User: The target is a RelE/ParE family toxin from a type II toxin-antitoxin system of the Rhizobium/Agrobacterium group, possibly just one domain: MKLRISPAAAAYIRAERAYLARLDKRAAASMIQQMRRTMEMLLQFPDAGKALEMPAGARRFSTAPYVLDYDVTDGILEILIIRHARQLDPNMVCDVEDSFEDD

The starting design is a 92-residue minibinder: SFLKKIMPELLEILKKYNKELYKSFKNLMEFIEENPDFTEKTFVRAFKSFLKKHPDLIPIEILEDFKKNNPDNHPVTKKLLKELEKVLKKKQ

Predicted complex (target, then binder):
Amino acid sequence: MKLRISPAAAAYIRAERAYLARLDKRAAASMIQQMRRTMEMLLQFPDAGKALEMPAGARRFSTAPYVLDYDVTDGILEILIIRHARQLDPNMVCDVEDSFEDD
Amino acid sequence: SFLKKIMPELLEILKKYNKELYKSFKNLMEFIEENPDFTEKTFVRAFKSFLKKHPDLIPIEILEDFKKNNPDNHPVTKKLLKELEKVLKKKQ
């Protein structure tokens, strides 16, 4: 399976790295490692994210403080959008559930 | 938590049957320890995804060892056993 990072997701990572590096270079490096480890995990376990209704086939994975939307098509895992979880409604990041489900 | 309780036993079972599978799940467990937002539901989804992709990596014997090491009813373990049985039925 191949990894692809959308222009929007790549721009987010660059901006976040630059922002964090002005505050603490170790924080910037930690964020880059976090993103790399998350994408490596998703390549091995592409169904780990919660399935989204729109767009069809997209999934969402949370790794605080970030949320990644991605899809898998024709053997390519593409990171579509990355955003800070603070920008999301707490109900949209629903980690408290009463049962296990198939996606 | 549940994952801390069964993780050593699960990894030993996987190591016994398949080194590649063991390495993949060891990496997943390390990721879980580093990411506090990772939930048991997310683990079950990841496990199901892996089993679908790699049905040839799972010997039927692993199902029986898994049942022996978890005779009691944790919801995550029940779901894992159900997913193993689905994959093994298709493999026959």

Which site are we looking at?

Expert: On the target, it comprises helical residues Q34, R37, T38, E40, M41, Q44, P46, D47 and A48, strand residues F61, S62 and T63, and loop residues F45, A64, S99 and F100. The starting binder cannot be placed reliably against the toxin. All structures here are computed, and the effects on binding are estimates that no experiment has checked.

User: Round one mutates the binder's second helix. What does L28Y do?

Expert: It is predicted to be deleterious. Tyrosine is bulkier and more polar than leucine, but neither version docks convincingly, so no contact explains the result.

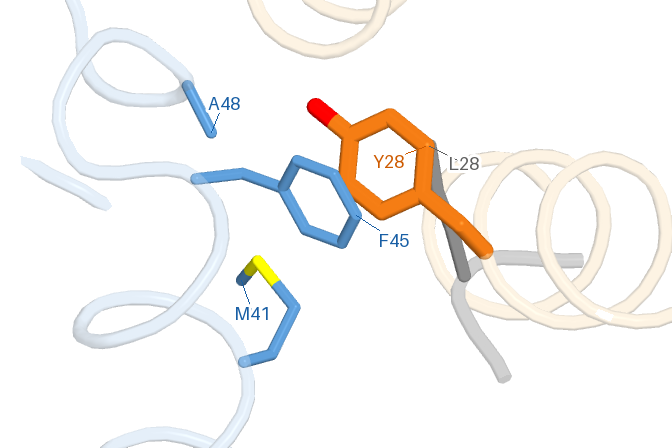
L28Y near target M41, F45 and A48, with the old side chain gray, the new one orange and target residues blue. These views use one predicted model apiece and draw its polar contacts as dashes; the text goes by what most predictions agree on, which may be fewer bonds.

User: What about L28I?

Expert: This is also predicted to be deleterious. Isoleucine stays hydrophobic but branches nearer the backbone, which helices tend to tolerate less well. With the pose still uncertain, that is only a possible reason.

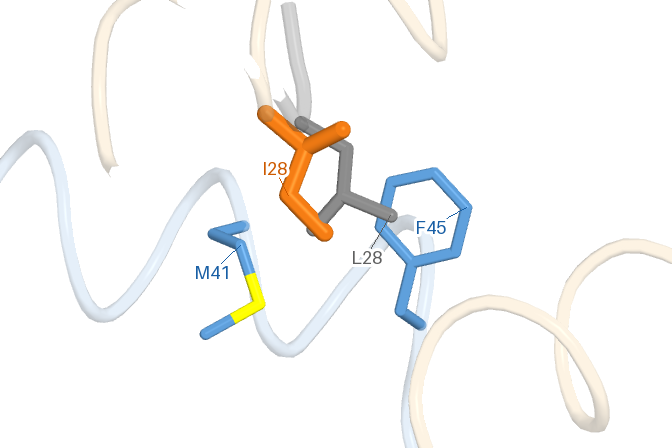
L28I beside target M41 and F45.

User: And A46G, in the third helix?

Expert: The prediction is deleterious. Glycine removes a methyl group and may loosen the helix, though there are no dependable contacts to compare.

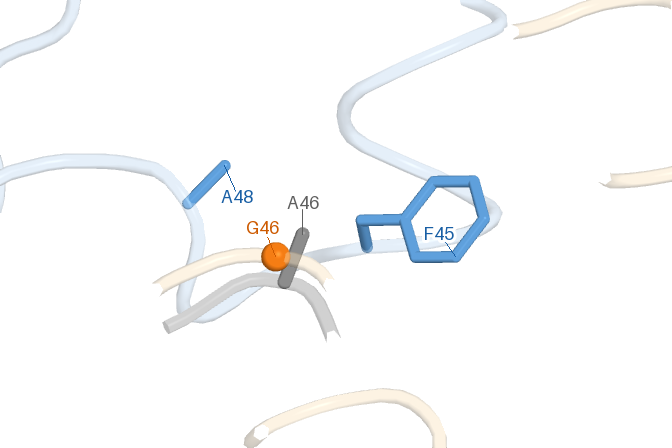
A46G with target F45 and A48.

User: How does F31W fare?

Expert: It comes out deleterious in the prediction. A larger aromatic ring on the second helix leaves the binder's position unresolved, and the cause is unclear.

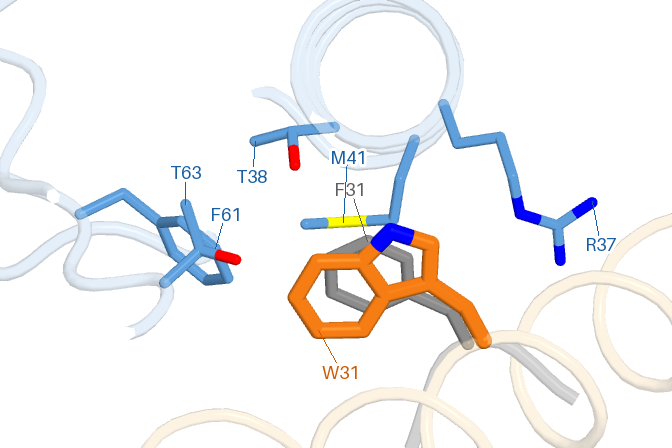
F31W among target R37, T38, M41, F61 and T63.

User: What happens with R45E?

Expert: Reversing this charge on the third helix is predicted to be deleterious. Without a settled pose, I cannot tie that to a particular charge pair.

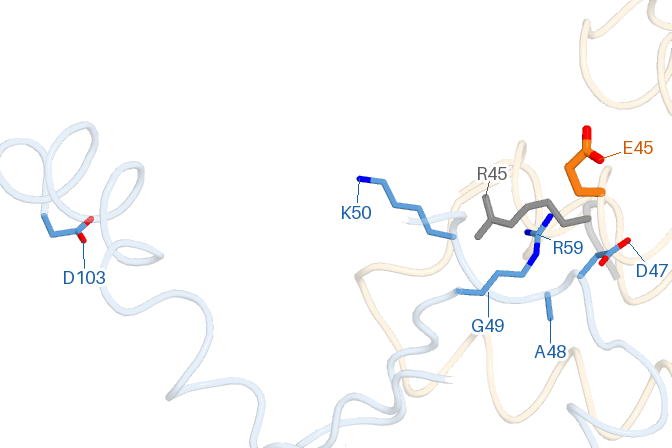
R45E near target D47, A48, G49, K50, R59 and D103.

User: And E34W+R45E?

Expert: The pair is predicted to be deleterious, so the starting sequence remains the best design so far. Adding tryptophan to the second helix does not rescue the charge reversal or yield a trustworthy pose.

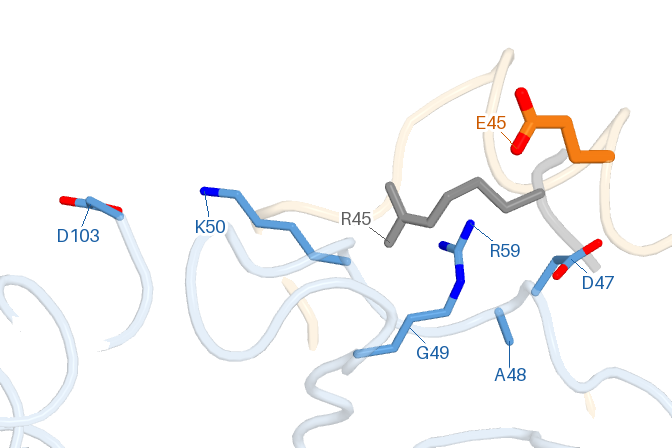
R45E from the double mutant, with target D47, A48, G49, K50, R59 and D103.

User: What does F31Y+D37S do?

Expert: It is predicted to be beneficial, and both mutations are kept. The binder now takes up a defined position. Its Y31 lies against target R37, T38, M41 and F61 and hydrogen-bonds to T38, while its loop residue S37 hydrogen-bonds to the backbone of target A64.

Tyrosine plausibly suits this partly polar patch by offering both a ring and a hydroxyl, and serine is small enough to approach a backbone closely. Neither mutation can be credited alone.

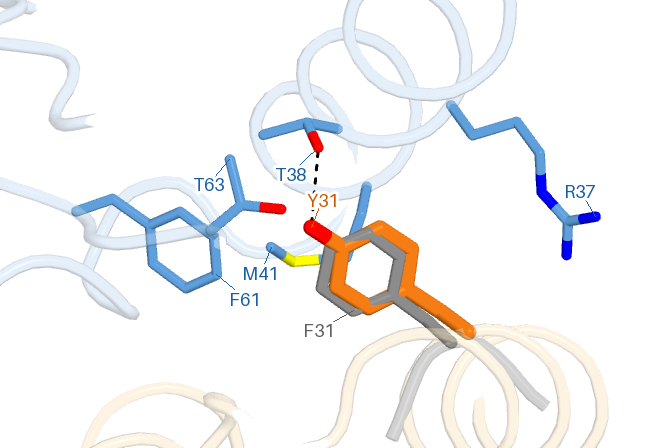
F31Y with target R37, T38, M41, F61 and T63.

User: Building on that, what about R45V?

Expert: It is predicted to be strongly deleterious. Binder R45 rests along target A48, G49 and K50, hydrogen-bonds to the backbone of A48 and G49, and forms a salt bridge with D95, although it also sits near the positive R59. Valine cannot make those polar interactions, and its branched shape may fit poorly. The pose becomes unreliable.

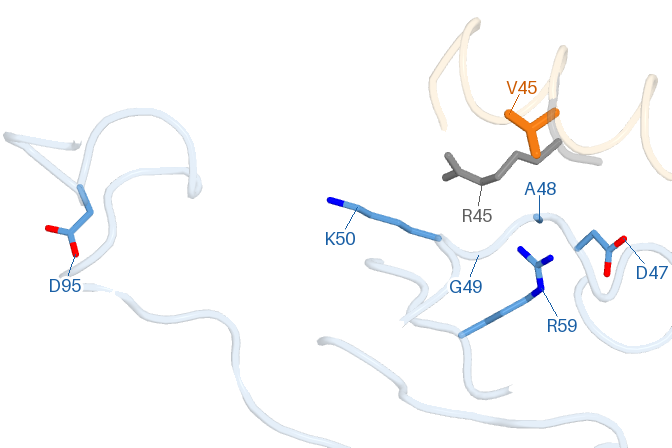
R45V near target D47, A48, G49, K50, R59 and D95.

User: And F25L+K53N?

Expert: The predicted effect is neutral, and the pair is not adopted. On the binder's second helix, L25 meets target F45 as F25 does. On the third, K53 only grazes target M1, L43, Q44 and P46, and N53 makes no lasting contact, so little seems to be lost.

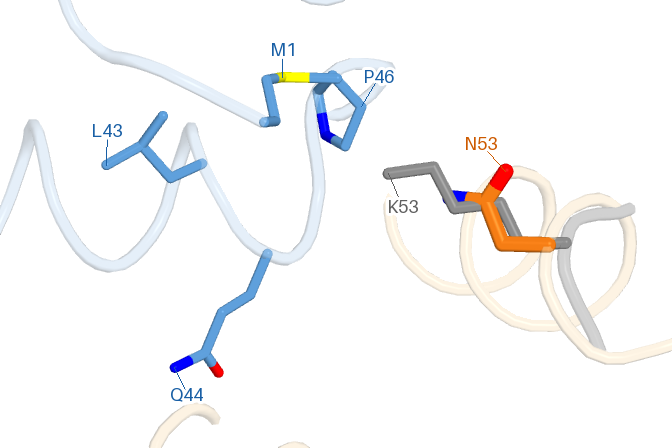
K53N beside target M1, L43, Q44 and P46.

User: How about F38S+R45Y?

Expert: Together they are predicted to be strongly deleterious. Binder loop residue F38 covers target M41 and F61, a hydrophobic surface that serine is poorly equipped to bury. Tyrosine also gives up the charge that pairs binder R45 with target D95. The model no longer settles on a pose, and either mutation could be responsible.

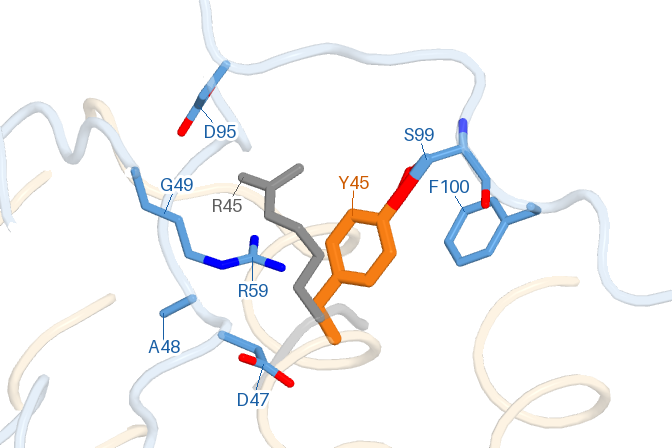
R45Y with target D47, A48, G49, R59, D95, S99 and F100.

User: What does N27F do?

Expert: It is predicted to be beneficial and joins the best design so far. On the binder's second helix, N27 merely brushes target Q44, whereas F27 lies across R37, E40, M41 and Q44. The ring probably gains by covering methionine and the carbon stretches of those long polar side chains. Binder S24 also picks up a hydrogen bond to target Q44.

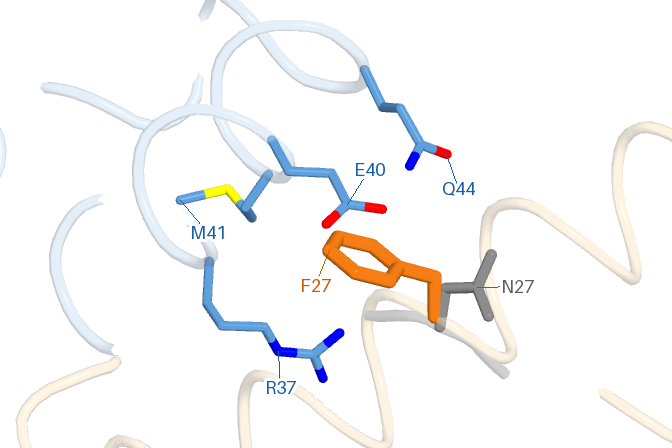
N27F against target R37, E40, M41 and Q44.

User: Next is L14F+R45G. What happens?

Expert: The combination is predicted to be beneficial, and both mutations carry forward. Position 14, in the binder's first helix, has no persistent target contact with either residue. G45 gives up arginine's hydrogen bonds and salt bridge and only skims target D47 and A48.

Elsewhere, binder F27 gains contact with target F45, while the binder's S24 loses its bond to Q44, F25 leaves F45, and L28 leaves M41. Removing a side chain may let the helices settle differently, or F14 may alter the binder's own packing. The contacts do not clearly explain the gain, but they show that arginine is dispensable in this combination.

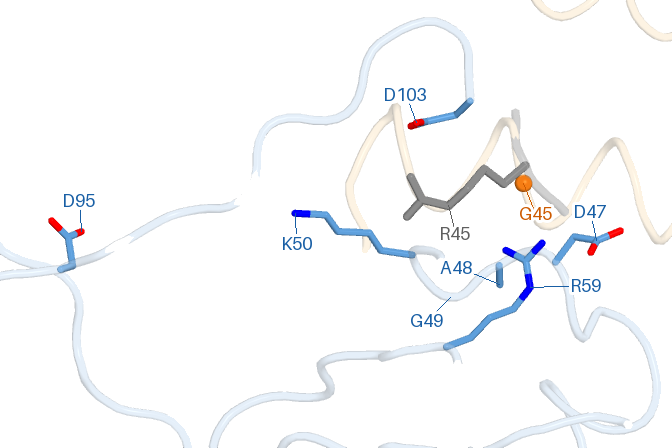
R45G near target D47, A48, G49, K50, R59, D95 and D103.

User: What about F27M?

Expert: Methionine here is predicted to be deleterious. Binder F27 spans target R37, E40, M41, Q44 and F45, but M27 retains only Q44. A flexible hydrophobic chain apparently cannot replace the broad, flat ring.

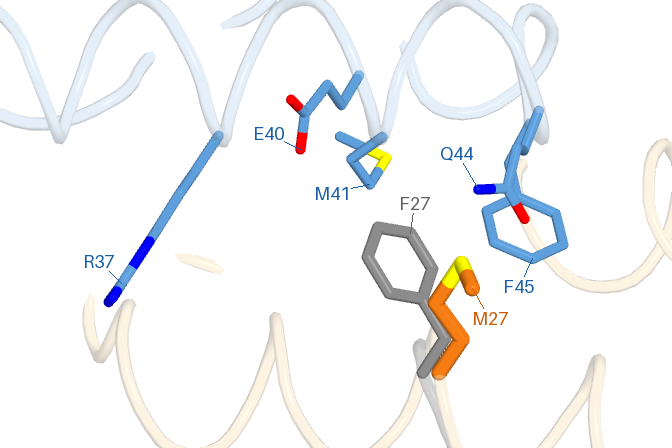
F27M with target R37, E40, M41, Q44 and F45.

User: And A46E?

Expert: The prediction is strongly deleterious. Binder A46 tucks against target F45 and A48, and with glutamate the docking becomes uncertain. A longer, charged side chain is probably hard to accommodate in that nonpolar spot.

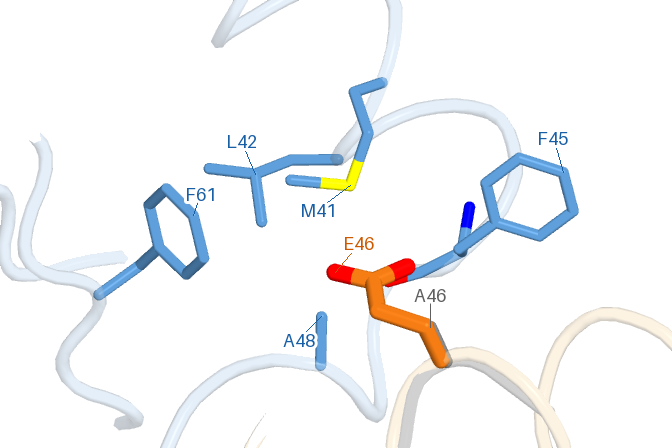
A46E laid onto the earlier design's pose, with target M41, L42, F45, A48 and F61.

User: How does Y31V compare?

Expert: It is predicted to be strongly deleterious. Binder V31 still reaches target M41, but loses tyrosine's contacts with R37, T38 and F61, including the hydrogen bond to T38. This single mutation suggests that the tyrosine matters in its own right, probably through both reach and polarity.

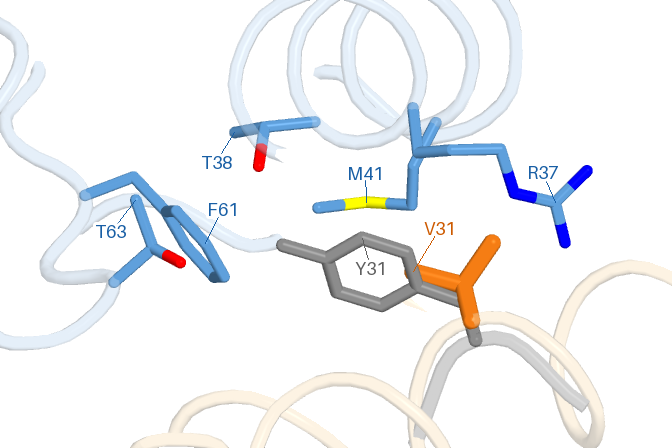
Y31V among target R37, T38, M41, F61 and T63.

User: What does S37T+G45A do?

Expert: This pair is predicted to have a large deleterious effect. Binder T37 loses serine's hydrogen bond to the target A64 backbone and only lightly meets S62, T63 and A64, while binder A45 just grazes target D47. The binder's F27 loses target Q44 and F45, and its S49 loses F45, although S24 regains its bond to Q44 and F25 returns to F45.

Each mutation adds just a methyl group, which suggests a close fit at one or both positions.

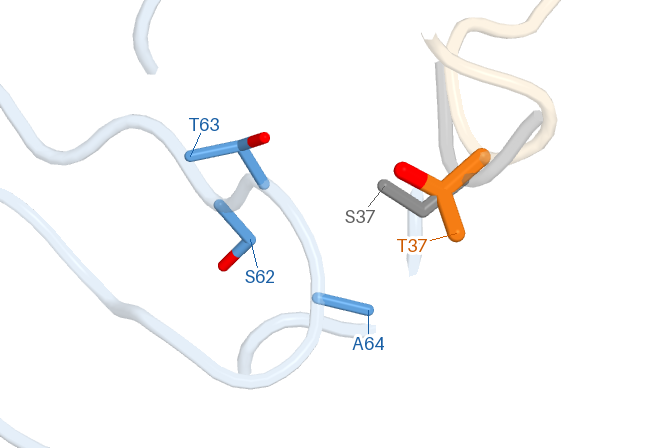
S37T beside target S62, T63 and A64.

User: And T42Q?

Expert: It is predicted to be beneficial and is kept. On the binder's third helix, T42 contacts target A48 and F61. Q42 retains F61 and adds a hydrogen bond to the backbone of target S62. Glutamine's longer reach to the strand apparently outweighs losing A48 and the contact between binder F38 and target M41.

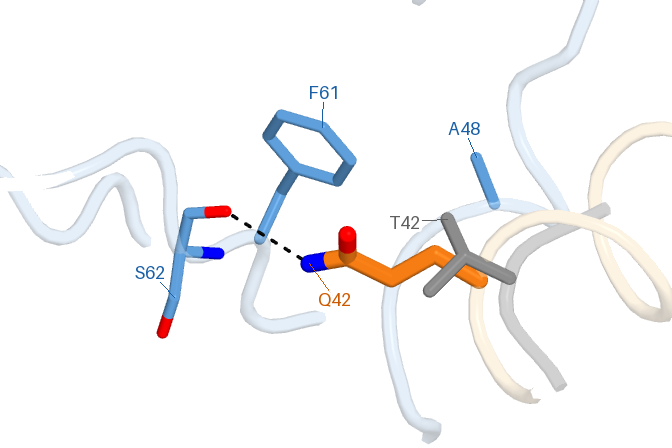
T42Q with target A48, F61 and S62.

User: What about A46Y+K79I?

Expert: They are predicted to be strongly deleterious, leaving no dependable pose. Tyrosine may crowd the space that binder A46 fills against target F45 and A48. On the binder's fifth helix, K79 lies against target F100 and hydrogen-bonds to its backbone, a bond that isoleucine's side chain cannot make. Their separate effects are unknown.

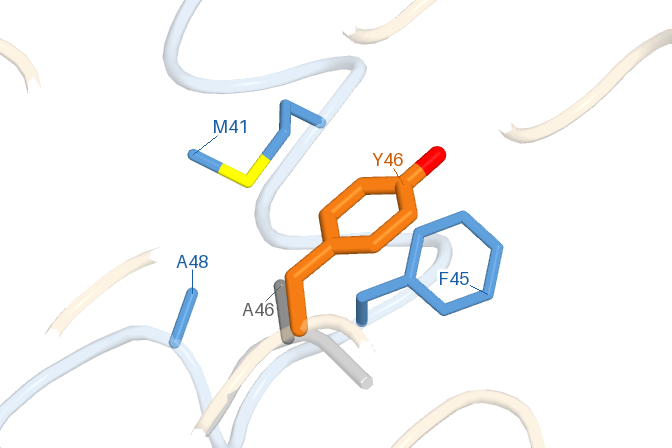
A46Y near target M41, F45 and A48.

User: And E20K+F25M?

Expert: This round is predicted to be neutral, so the best design so far stands. Neither position on the binder's second helix keeps a steady target contact before or after, which probably explains the tolerance.

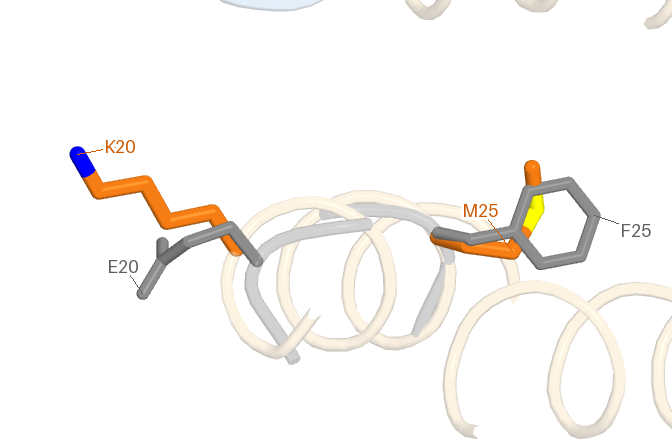
E20K+F25M, with no target residue close enough to be drawn.

User: Which design is best overall?

Expert: It carries L14F+N27F+F31Y+D37S+T42Q+R45G. Together these are predicted to be strongly beneficial relative to the start, and the interface is modeled with confidence.

Its sequence is: SFLKKIMPELLEIFKKYNKELYKSFKFLMEYIEENPSFTEKQFVGAFKSFLKKHPDLIPIEILEDFKKNNPDNHPVTKKLLKELEKVLKKKQ

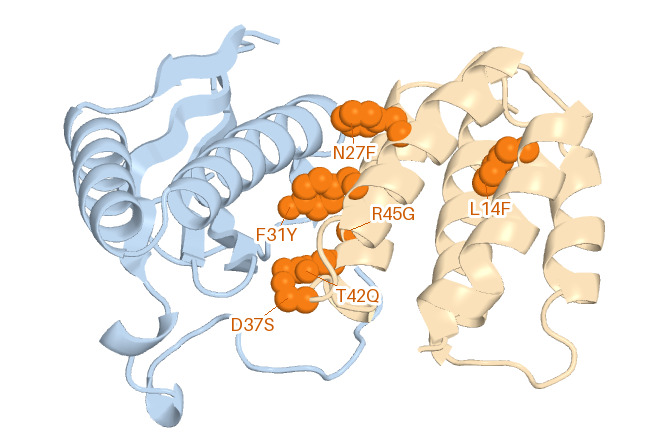
The whole final complex, with the target pale blue, the binder pale orange and side chains that differ from the start as orange spheres.

User: So what does this target want from a binder?

Expert: The predictions favor aromatic cover for the target's M41, F45 and F61, with hydrogen bonds around it. The clearest evidence is for phenylalanine at binder position 27, across target E40, M41, Q44 and F45, and tyrosine at 31, which spans R37, T38, M41 and F61 and bonds to T38. Binder L28, A46 and F50 also meet target F45, and F38 meets F61.

Along the target's strand and adjoining loop, the favored design uses neutral polar groups: binder Q42 bonds to the S62 backbone, N35 to T63, and S37 to the A64 backbone. At the rim, binder E34 pairs with target R37, S49 and K52 engage D47, K53 bonds to Q44, and V76 and K79 meet F100. Of these, only Q42 is supported by a mutation made alone.

The predictions also favor alanine at binder position 46 and, alongside F14, glycine at 45. They argue against replacing the rings at 27 and 31 with methionine and valine respectively, putting glutamate or valine at 45, or adding a methyl at both 37 and 45. At 46, they disfavor glycine, a negative charge and probably bulk.